Antibody Fv substitutions against an ArsR family regulator

A binder at this site has to pair with a surface where acidic and basic side chains lie among small alanines and glycines and a few larger hydrophobic groups. Covering such a surface strips water from polar atoms, a cost that the new contacts must repay. The target is a bacterial DNA-binding transcriptional regulator of the ArsR family, and the binder is an antibody Fv. All structures and binding outcomes here are computer predictions, not measurements.

Target sequence: MFASTRTYTGYVIPQHPERHQIRLENVLTALGNPLRLKIVRTLAAGGEQACGTILDGVSKSTLTRHWKVLRDSGIIWQRPYGRENLLSLRREDLDARFPGLLDALLTAADVEQTESSPDASERQVTPTSAEATA

Starting design: VH: EVQLVESGGGVVQPGGSLRLSCVASGFTVEDFSMNWVRQAPGKGLEWVAFVRFKENYQYYAESVRGRFTISRDDSKNTVFLQMDSLRPEDTAIYYCAKISFGFIPLESEEGGNHWGQGTLVTVSS VL: QSALTQPASVSGSPGQSITISCTGTTSDVRRLDFLSWYQQHPGKAPKAIIFDVSKRPSGISNRFSGSKFGNTASLTISGLQAEDEADYYCAAYKNDRQFLFGGGTKVTVL

The two are predicted to dock like this:
Amino acid sequence: MFASTRTYTGYVIPQHPERHQIRLENVLTALGNPLRLKIVRTLAAGGEQACGTILDGVSKSTLTRHWKVLRDSGIIWQRPYGRENLLSLRREDLDARFPGLLDALLTAADVEQTESSPDASERQVTPTSAEATA
Amino acid sequence: EVQLVESGGGVVQPGGSLRLSCVASGFTVEDFSMNWVRQAPGKGLEWVAFVRFKENYQYYAESVRGRFTISRDDSKNTVFLQMDSLRPEDTAIYYCAKISFGFIPLESEEGGNHWGQGTLVTVSS
Amino acid sequence: QSALTQPASVSGSPGQSITISCTGTTSDVRRLDFLSWYQQHPGKAPKAIIFDVSKRPSGISNRFSGSKFGNTASLTISGLQAEDEADYYCAAYKNDRQFLFGGGTKVTVL
């Protein structure tokens, strides 16, 4: 789980659900938001990312609310490191719980994105600005 | 201050085995995804494998899957590449690398991209 | 070889600007969100010069800049100097489990 047992800051460490606690409805609810889907697509394309730089053009406060929803649903790891929070997909847990689901969703999202512009818009917040509280 | 030192290269016959080691200092290998990257003589860089930070999950290039095994021993701050069923096309300099994208150059020296000097593996009869 | 295509060589005279392209050629590498560039001098290990498409690590000259448009990333070296003569590789994730290097570009300073 941890890099070393001493890599955390020693303050409140975010709670992650265990693999068996990950529920399908929570995963689907978390991915039912354009920004959160874009975060997941970005992590799928690039591995572990610092939370503050994961999407261009999105404020850190907005990103924070959304990655916490993804973390609480069991989709991502949040790993404190220095002043950063590092995010990565819980690929192994999601594949074990829901075989094929993550790849199918990512494939569908890629098809939808390919039918639109291939420019930097893939890293921007979509026009539907609703921030869903989890 | 950050250093990666590879060892274990040598000359081996086709079908043989070698185990490469990469000893890290100046950072904790468990905190990062650690990689092996190789370069055949006169050729470009080819990613071989990485082990993910916290969970010790391993991923491989198709060219080596089933033959090579990446691992780490966090108590020795060391990464390994076990190479079995070696072929002449595996001849290369093998680099151990900490390859980080986007998150750690903002914070500290240990967050950057760091490479060892490489160890030569020659597979020939 | 690689799904990331670079020209084999690029040359320029001292003081000029040159640009090296890196194009994702398959559907699974057309995303270049976290593309990086590495410089390698003969006999030396590679060194990162650009990450996240356009960001420079500490200590890298601002003569190096990166950008992308569509499925093509570009490394630009302005004010070309003799020490810039090296091989340059782009690199990106194919997915969250596989990493790829481009085929490399030899930069020659005339």

Binder residues carry the label VH or VL, and unlabelled residues belong to the target. Numbering runs sequentially along each chain and follows no antibody scheme. Each round modifies the baseline, the best design so far, and is compared with it.

Round 1 tries VL Tyr93His, and computed binding goes up. The starting design has no reliable placement on the target, so there are no tyrosine contacts to compare. The histidine, in CDR-L3, rests against Gly46 and hydrogen bonds to its backbone. Glycine leaves the main chain accessible, and a compact polar ring may reach it more easily than the longer tyrosine. This design becomes the baseline.

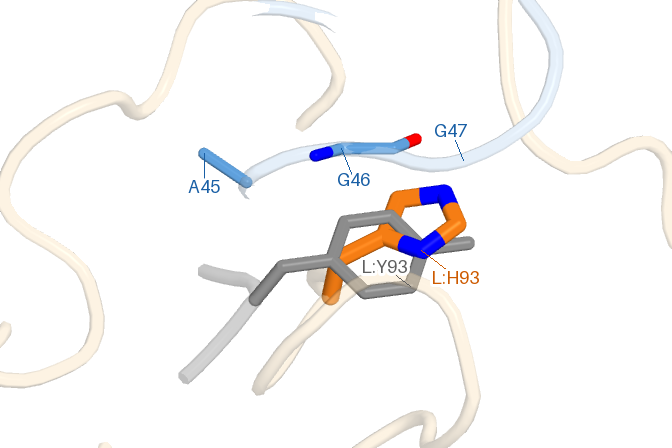
VL Tyr93His is shown beside Ala45, Gly46 and Gly47, with the old side chain gray, the new one orange and target residues blue. Each close-up shows one of several predicted models, with close polar atoms joined by dashes; a bond that most other predictions lack is treated as absent in the text.

Round 2 combines VH Tyr59Arg, VH Phe103Glu and VL Asp96Glu, and computed binding goes down sharply. In the baseline, VH Tyr59 hydrogen bonds to Glu92, and VH Phe103 lies against Ala50 and Glu84. VL Asp96 forms a salt bridge with Arg91 and a main-chain hydrogen bond with Ala44. The variant cannot be placed with confidence. A new carboxylate near Glu84 could be repelled, but any of the substitutions might be responsible, and none is kept.

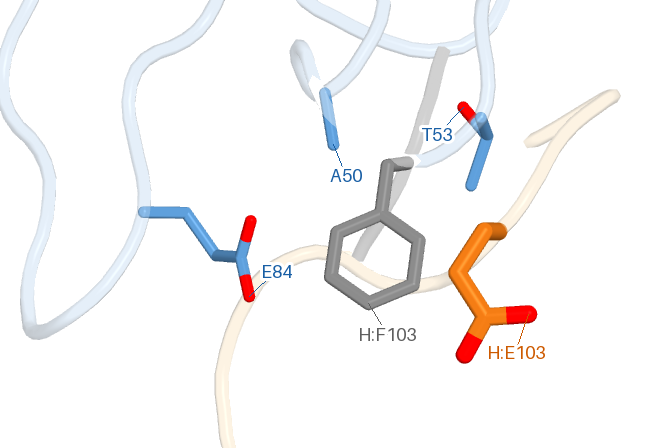
VH Phe103Glu is shown with Ala50, Thr53 and Glu84.

With VH Arg52Lys in round 3, computed binding rises. The CDR-H2 arginine forms a salt bridge with Glu92 and hydrogen bonds to Ser88 and the Leu89 backbone. Lysine keeps the Glu92 and Leu89 interactions but gives up Ser88 as the binder shifts. Its smaller charged tip may allow a better fit while preserving the ion pair. The lysine is carried forward.

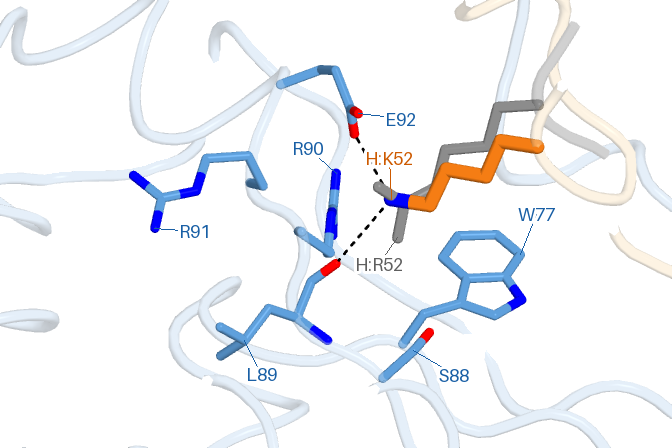
VH Arg52Lys appears with Trp77 and the stretch from Ser88 to Glu92.

Round 4 makes VH Phe53Gly, and computed binding goes down. This CDR-H2 ring lies against Glu48, Arg79 and Ser88, whereas glycine holds no lasting contact. The binder moves, gaining a salt bridge from VH Asp31 to Arg79 and packing between VH Glu55 and Trp77, but losing the bridge from VH Lys52 to Glu92. The ring probably helps position the loop, since even charged side chains offer carbon surfaces to rest on. The phenylalanine stays.

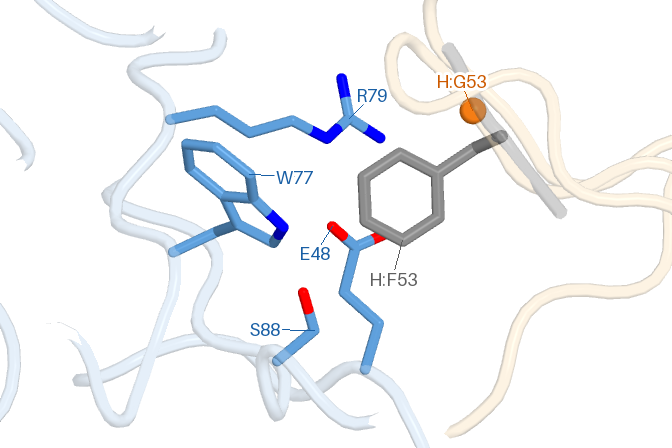
VH Phe53Gly is drawn among Glu48, Trp77, Arg79 and Ser88.

Round 5 brings VL Val29Ile, VL Arg30Asp and VL His93Asp, and computed binding falls steeply. Beforehand, VL Val29 has no stable contact, VL Arg30 grazes Asp110, and VL His93 sits against Ala45 and Gly46. Afterwards there is no dependable bound arrangement. Putting an acid near Asp110 and desolvating another against the Ala45 and Gly46 patch are both plausible costs, though they cannot be separated. The baseline stands.

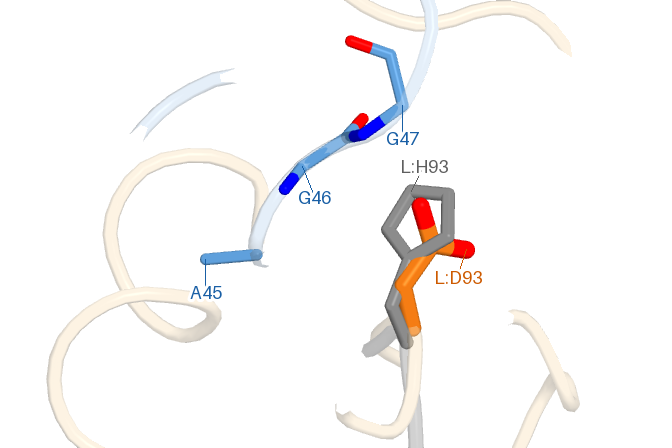
VL His93Asp is overlaid on the earlier pose beside Ala45, Gly46 and Gly47.

In round 6, VL Phe34Gly sends computed binding down. The CDR-L1 phenylalanine covers Thr42, Ala45, Gly46 and Gln49, and glycine keeps none of this. The binder shifts, and VL Arg97 loses its salt bridge with Asp103. This patch seems to benefit from a side chain long enough to reach it, and the glycine is dropped.

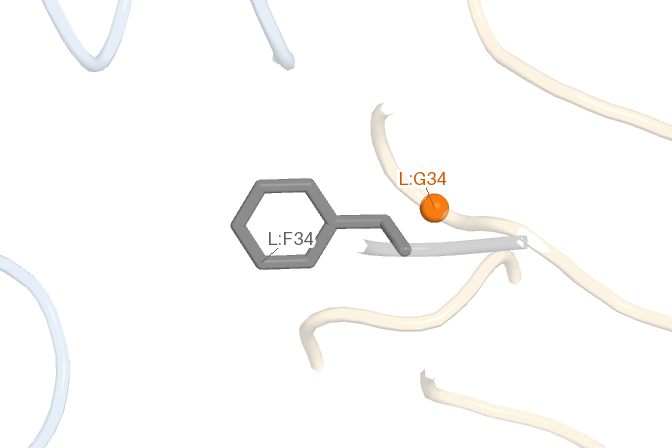
VL Phe34Gly is shown with the old binder laid onto the new pose and no target residue near enough to draw.

Round 7 pairs VH Ser100Met with VH Phe103Tyr, both in CDR-H3, and computed binding is about unchanged. Neither serine nor methionine at VH 100 engages the target. VH Phe103 has no persistent contact in the present baseline, while tyrosine reaches Ala50, Thr53 and Glu84. The accompanying shift breaks the bridge from VL Arg97 to Asp103, which may offset the added packing. Neither substitution is adopted here.

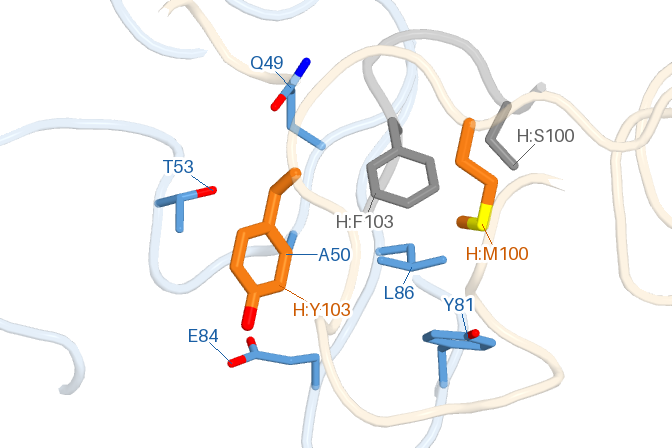
VH Phe103Tyr and VH Ser100Met appear near Ala50, Thr53, Tyr81 and Glu84, with the old binder laid onto the new pose.

Round 8 introduces VH Phe32Trp and VH Gly102Tyr, and computed binding stays roughly level. Either aromatic at VH 32 in CDR-H1 leans on Tyr81. Where VH Gly102 only skims the target, tyrosine hydrogen bonds to Glu48 and fits against Glu48, Gln49 and Leu86. Again the binder moves and VL Arg97 parts from Asp103, so a local gain may be paid for elsewhere. The baseline is retained.

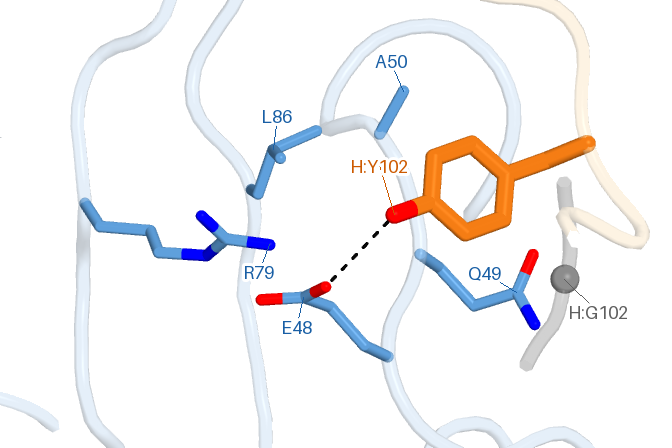
VH Gly102Tyr appears near Glu48, Gln49 and Leu86, with the old binder laid onto the new pose.

Round 9 combines VH Phe103Tyr, VH Glu110Pro and VL Phe34Leu, and computed binding goes up. The tyrosine settles on Ala50 and Leu86, contacts the phenylalanine lacks. The proline gives up the glutamate's hydrogen bond to Tyr81, and the leucine keeps Gly46 and Gln49 while releasing Thr42 and Ala45. In the shifted complex, VL Arg31 lies along Thr42 and hydrogen bonds to Gln49 and the Thr53 backbone, although VL Arg97 loses Asp103. The smaller leucine may make room for VL Arg31, but no single substitution can be credited. All three enter the baseline.

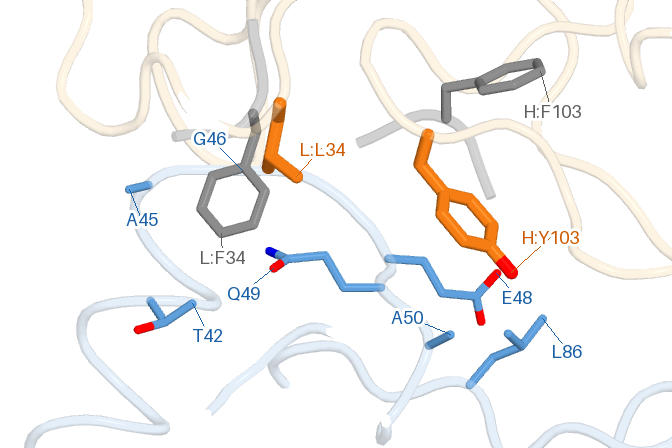
VH Phe103Tyr and VL Phe34Leu are shown with Thr42, Gly46, Gln49, Ala50 and Leu86.

In round 10, VH Thr28Ala and VL Arg30Gly leave computed binding about the same. VH 28 has no steady partner either way. VL Arg30 now forms a salt bridge with Asp110 but also sits near the like charge of Arg41, while glycine merely brushes Ala45. Removing an attraction and a repulsion together may balance out. The pair is set aside.

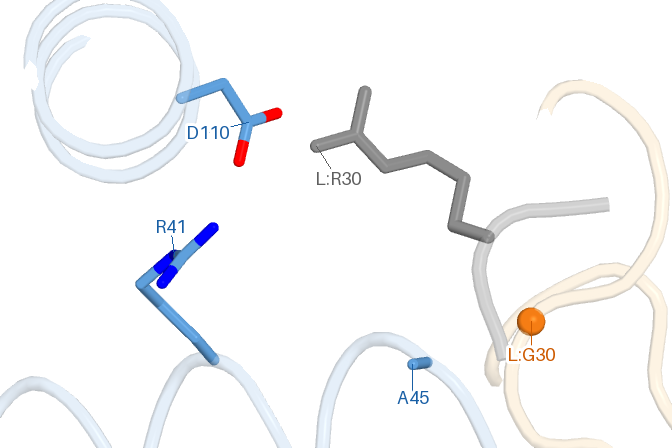
VL Arg30Gly is drawn with Arg41, Ala45 and Asp110.

Round 11 tests VH Tyr59Val alone, and computed binding drops a long way. The CDR-H2 tyrosine both lies against Glu92 and hydrogen bonds to it, and the valine variant has no trustworthy placement. Valine is short and has no hydroxyl, so this position probably needs reach, a donor for the carboxylate, or both. The tyrosine remains.

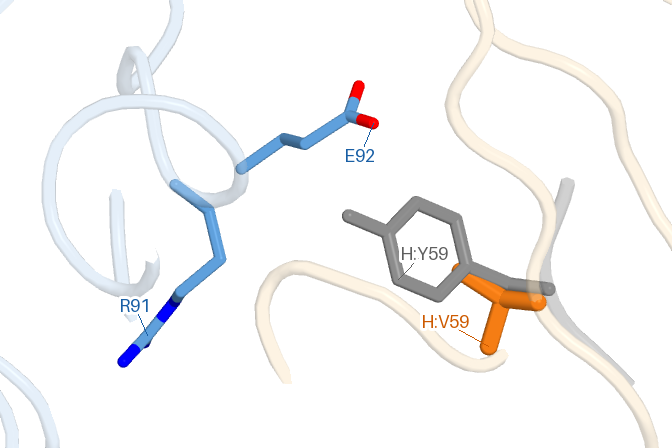
VH Tyr59Val is shown next to Arg91 and Glu92.

Round 12 joins VH Ser33Thr to VL Arg30Gly, and computed binding rises. The glycine again removes both the Asp110 bridge and the closeness to Arg41. Neither serine nor threonine at VH 33 holds a target contact, but VH Asp31 gains packing with Tyr8, and VH Lys52 with Glu92. Comparison with round 10 suggests that threonine helps indirectly, perhaps by adjusting neighbouring loops, though it is not tested alone. Both substitutions are kept.

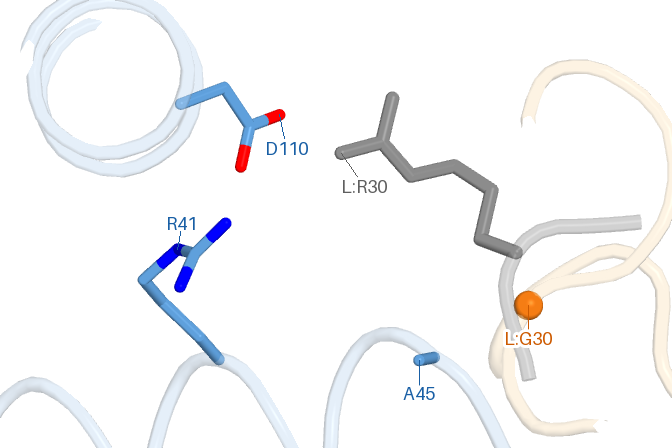
Arg41, Ala45 and Asp110 are shown around VL Arg30Gly.

With VL Asp52Ile in round 13, computed binding goes far down. The CDR-L2 aspartate makes only glancing contact with Thr53, and isoleucine does little more with Gln49 and Thr53, yet the binder adopts a different orientation. These light contacts do not explain the size of the loss. The aspartate stays.

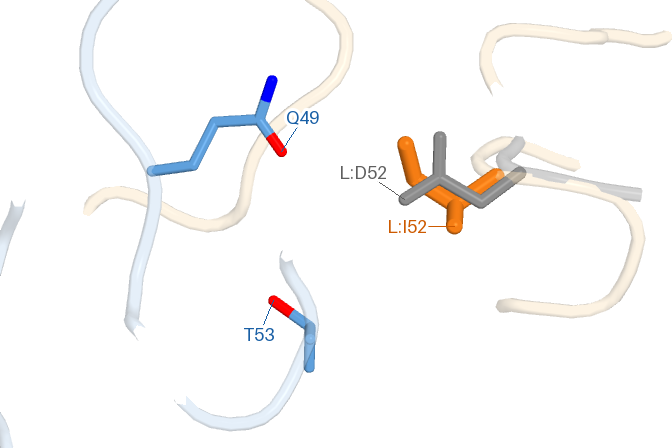
VL Asp52Ile appears by Gln49 and Thr53, with the old binder laid onto the new pose.

Round 14 puts VH Thr28Ala together with VL Asp52Ile, and computed binding again falls heavily. VH 28 remains without a stable contact. The isoleucine skims Gln49, Thr53, Ile54 and Asp56, and the binder once more sits differently. Given round 13, the isoleucine is the likely cause, and neither change is kept.

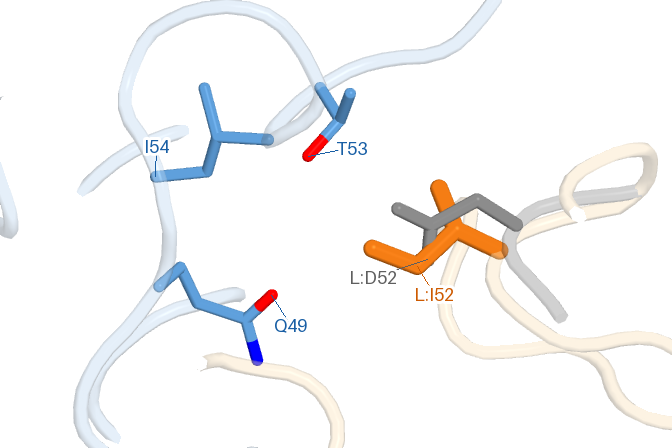
VL Asp52Ile appears by Gln49, Thr53 and Ile54, with the old binder laid onto the new pose.

Round 15 makes VH Glu30Leu, VH Asp31Pro and VL Leu34Pro, and computed binding goes down steeply. VH Leu30 meets Tyr8 more fully than the glutamate does. VH Pro31 keeps the backbone hydrogen bond to Arg79 and trades Tyr8 for Tyr81. VL Pro34 scarcely reaches Gln49, where leucine rests. As the binder shifts, VL Arg31 loses Thr42 and its bond to Gln49, and VH Phe53 leaves Glu48. Proline restricts the backbone and may distort either loop. The baseline is unchanged.

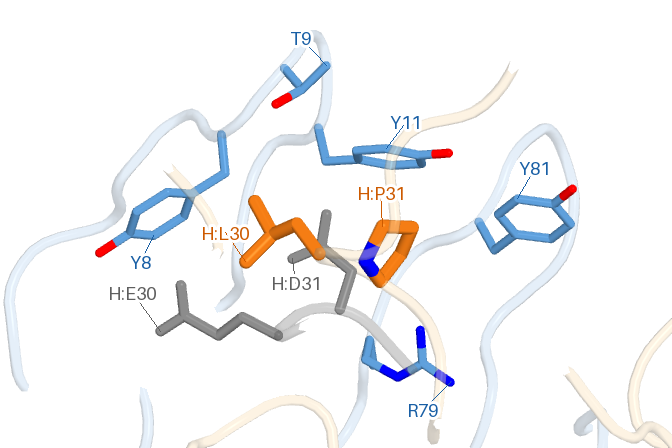
VH Asp31Pro and VH Glu30Leu are drawn with Tyr8, Arg79 and Tyr81.

In round 16, VH Pro110Lys and VL Asp96Gln bring a large fall in computed binding. VH Pro110 only grazes Tyr81, whereas VL Asp96 nestles against Ala44 and pairs with Arg91. The variant has no reliable placement. Neutral glutamine cannot form that salt bridge, which is a plausible cause, although the added lysine may also matter. Both are discarded.

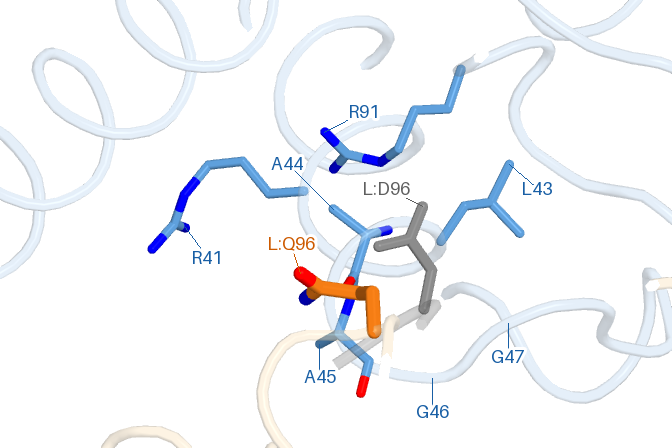
VL Asp96Gln is overlaid on the earlier pose near Ala44, Ala45 and Arg91.

Round 17 tries VH Phe53Trp with VH Lys54Leu, and computed binding drops sharply. In the baseline, the phenylalanine lies against Glu48 and Arg79 and the lysine against Tyr8, while the variant yields no convincing complex. Tryptophan may be too bulky, or leucine a poor replacement for the long, flexible lysine. Neither is carried forward.

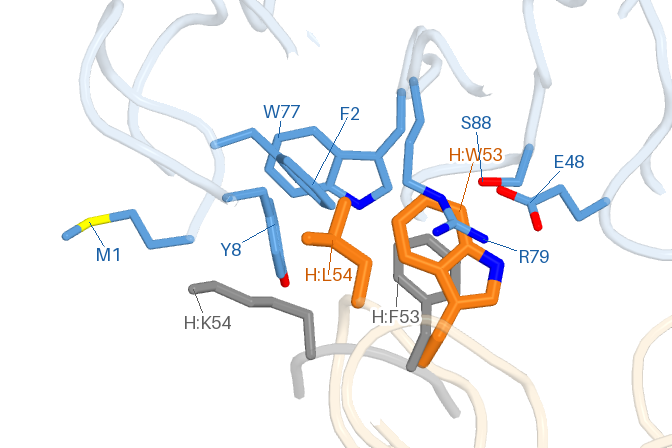
VH Phe53Trp and VH Lys54Leu are overlaid on the earlier pose near Tyr8, Glu48, Trp77 and Arg79.

The best design overall comes from round 12, with computed binding far above the start and a confidently predicted interface. It carries VH Ser33Thr, VH Arg52Lys, VH Phe103Tyr, VH Glu110Pro, VL Arg30Gly, VL Phe34Leu and VL Tyr93His.

Final design: VH: EVQLVESGGGVVQPGGSLRLSCVASGFTVEDFTMNWVRQAPGKGLEWVAFVKFKENYQYYAESVRGRFTISRDDSKNTVFLQMDSLRPEDTAIYYCAKISFGYIPLESEPGGNHWGQGTLVTVSS VL: QSALTQPASVSGSPGQSITISCTGTTSDVGRLDLLSWYQQHPGKAPKAIIFDVSKRPSGISNRFSGSKFGNTASLTISGLQAEDEADYYCAAHKNDRQFLFGGGTKVTVL

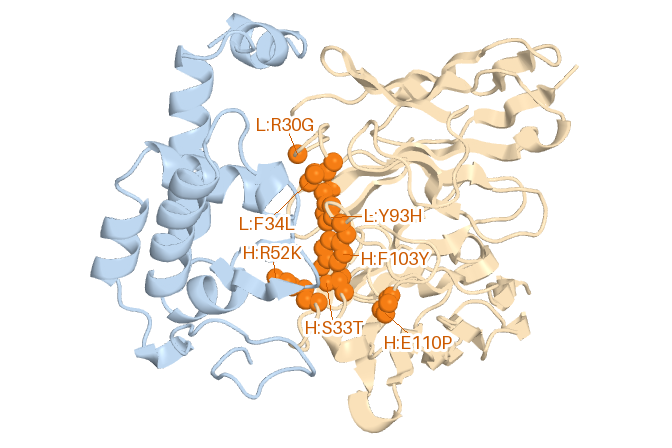
The whole final complex shows the target in pale blue, the binder in pale orange and side chains that differ from the start as orange spheres.

The predictions favor a binder that complements the adjacent charges of Arg91 and Glu92, with aspartate at VL 96 for the first, and lysine at VH 52 and a hydrogen-bonding tyrosine at VH 59 for the second. They also favor histidine at VL 93 against Gly46 and phenylalanine at VH 53 against Glu48 and Arg79. Combined substitutions give less direct support to leucine at VL 34 with VL Arg31 bonding to Gln49, tyrosine at VH 103 against Glu48 and Leu86, and threonine at VH 33.

For predicted binding, the clearest things to avoid are glycine at VH 53 or VL 34, valine at VH 59 and isoleucine at VL 52. Replacing VL Asp96, placing acids at VH 103 or VL 93, and putting proline at VH 31 or VL 34 are suspect, though each is seen only alongside other changes. Added aromatic contact alone does not ensure a computed gain, so a substitution is best judged across the whole interface.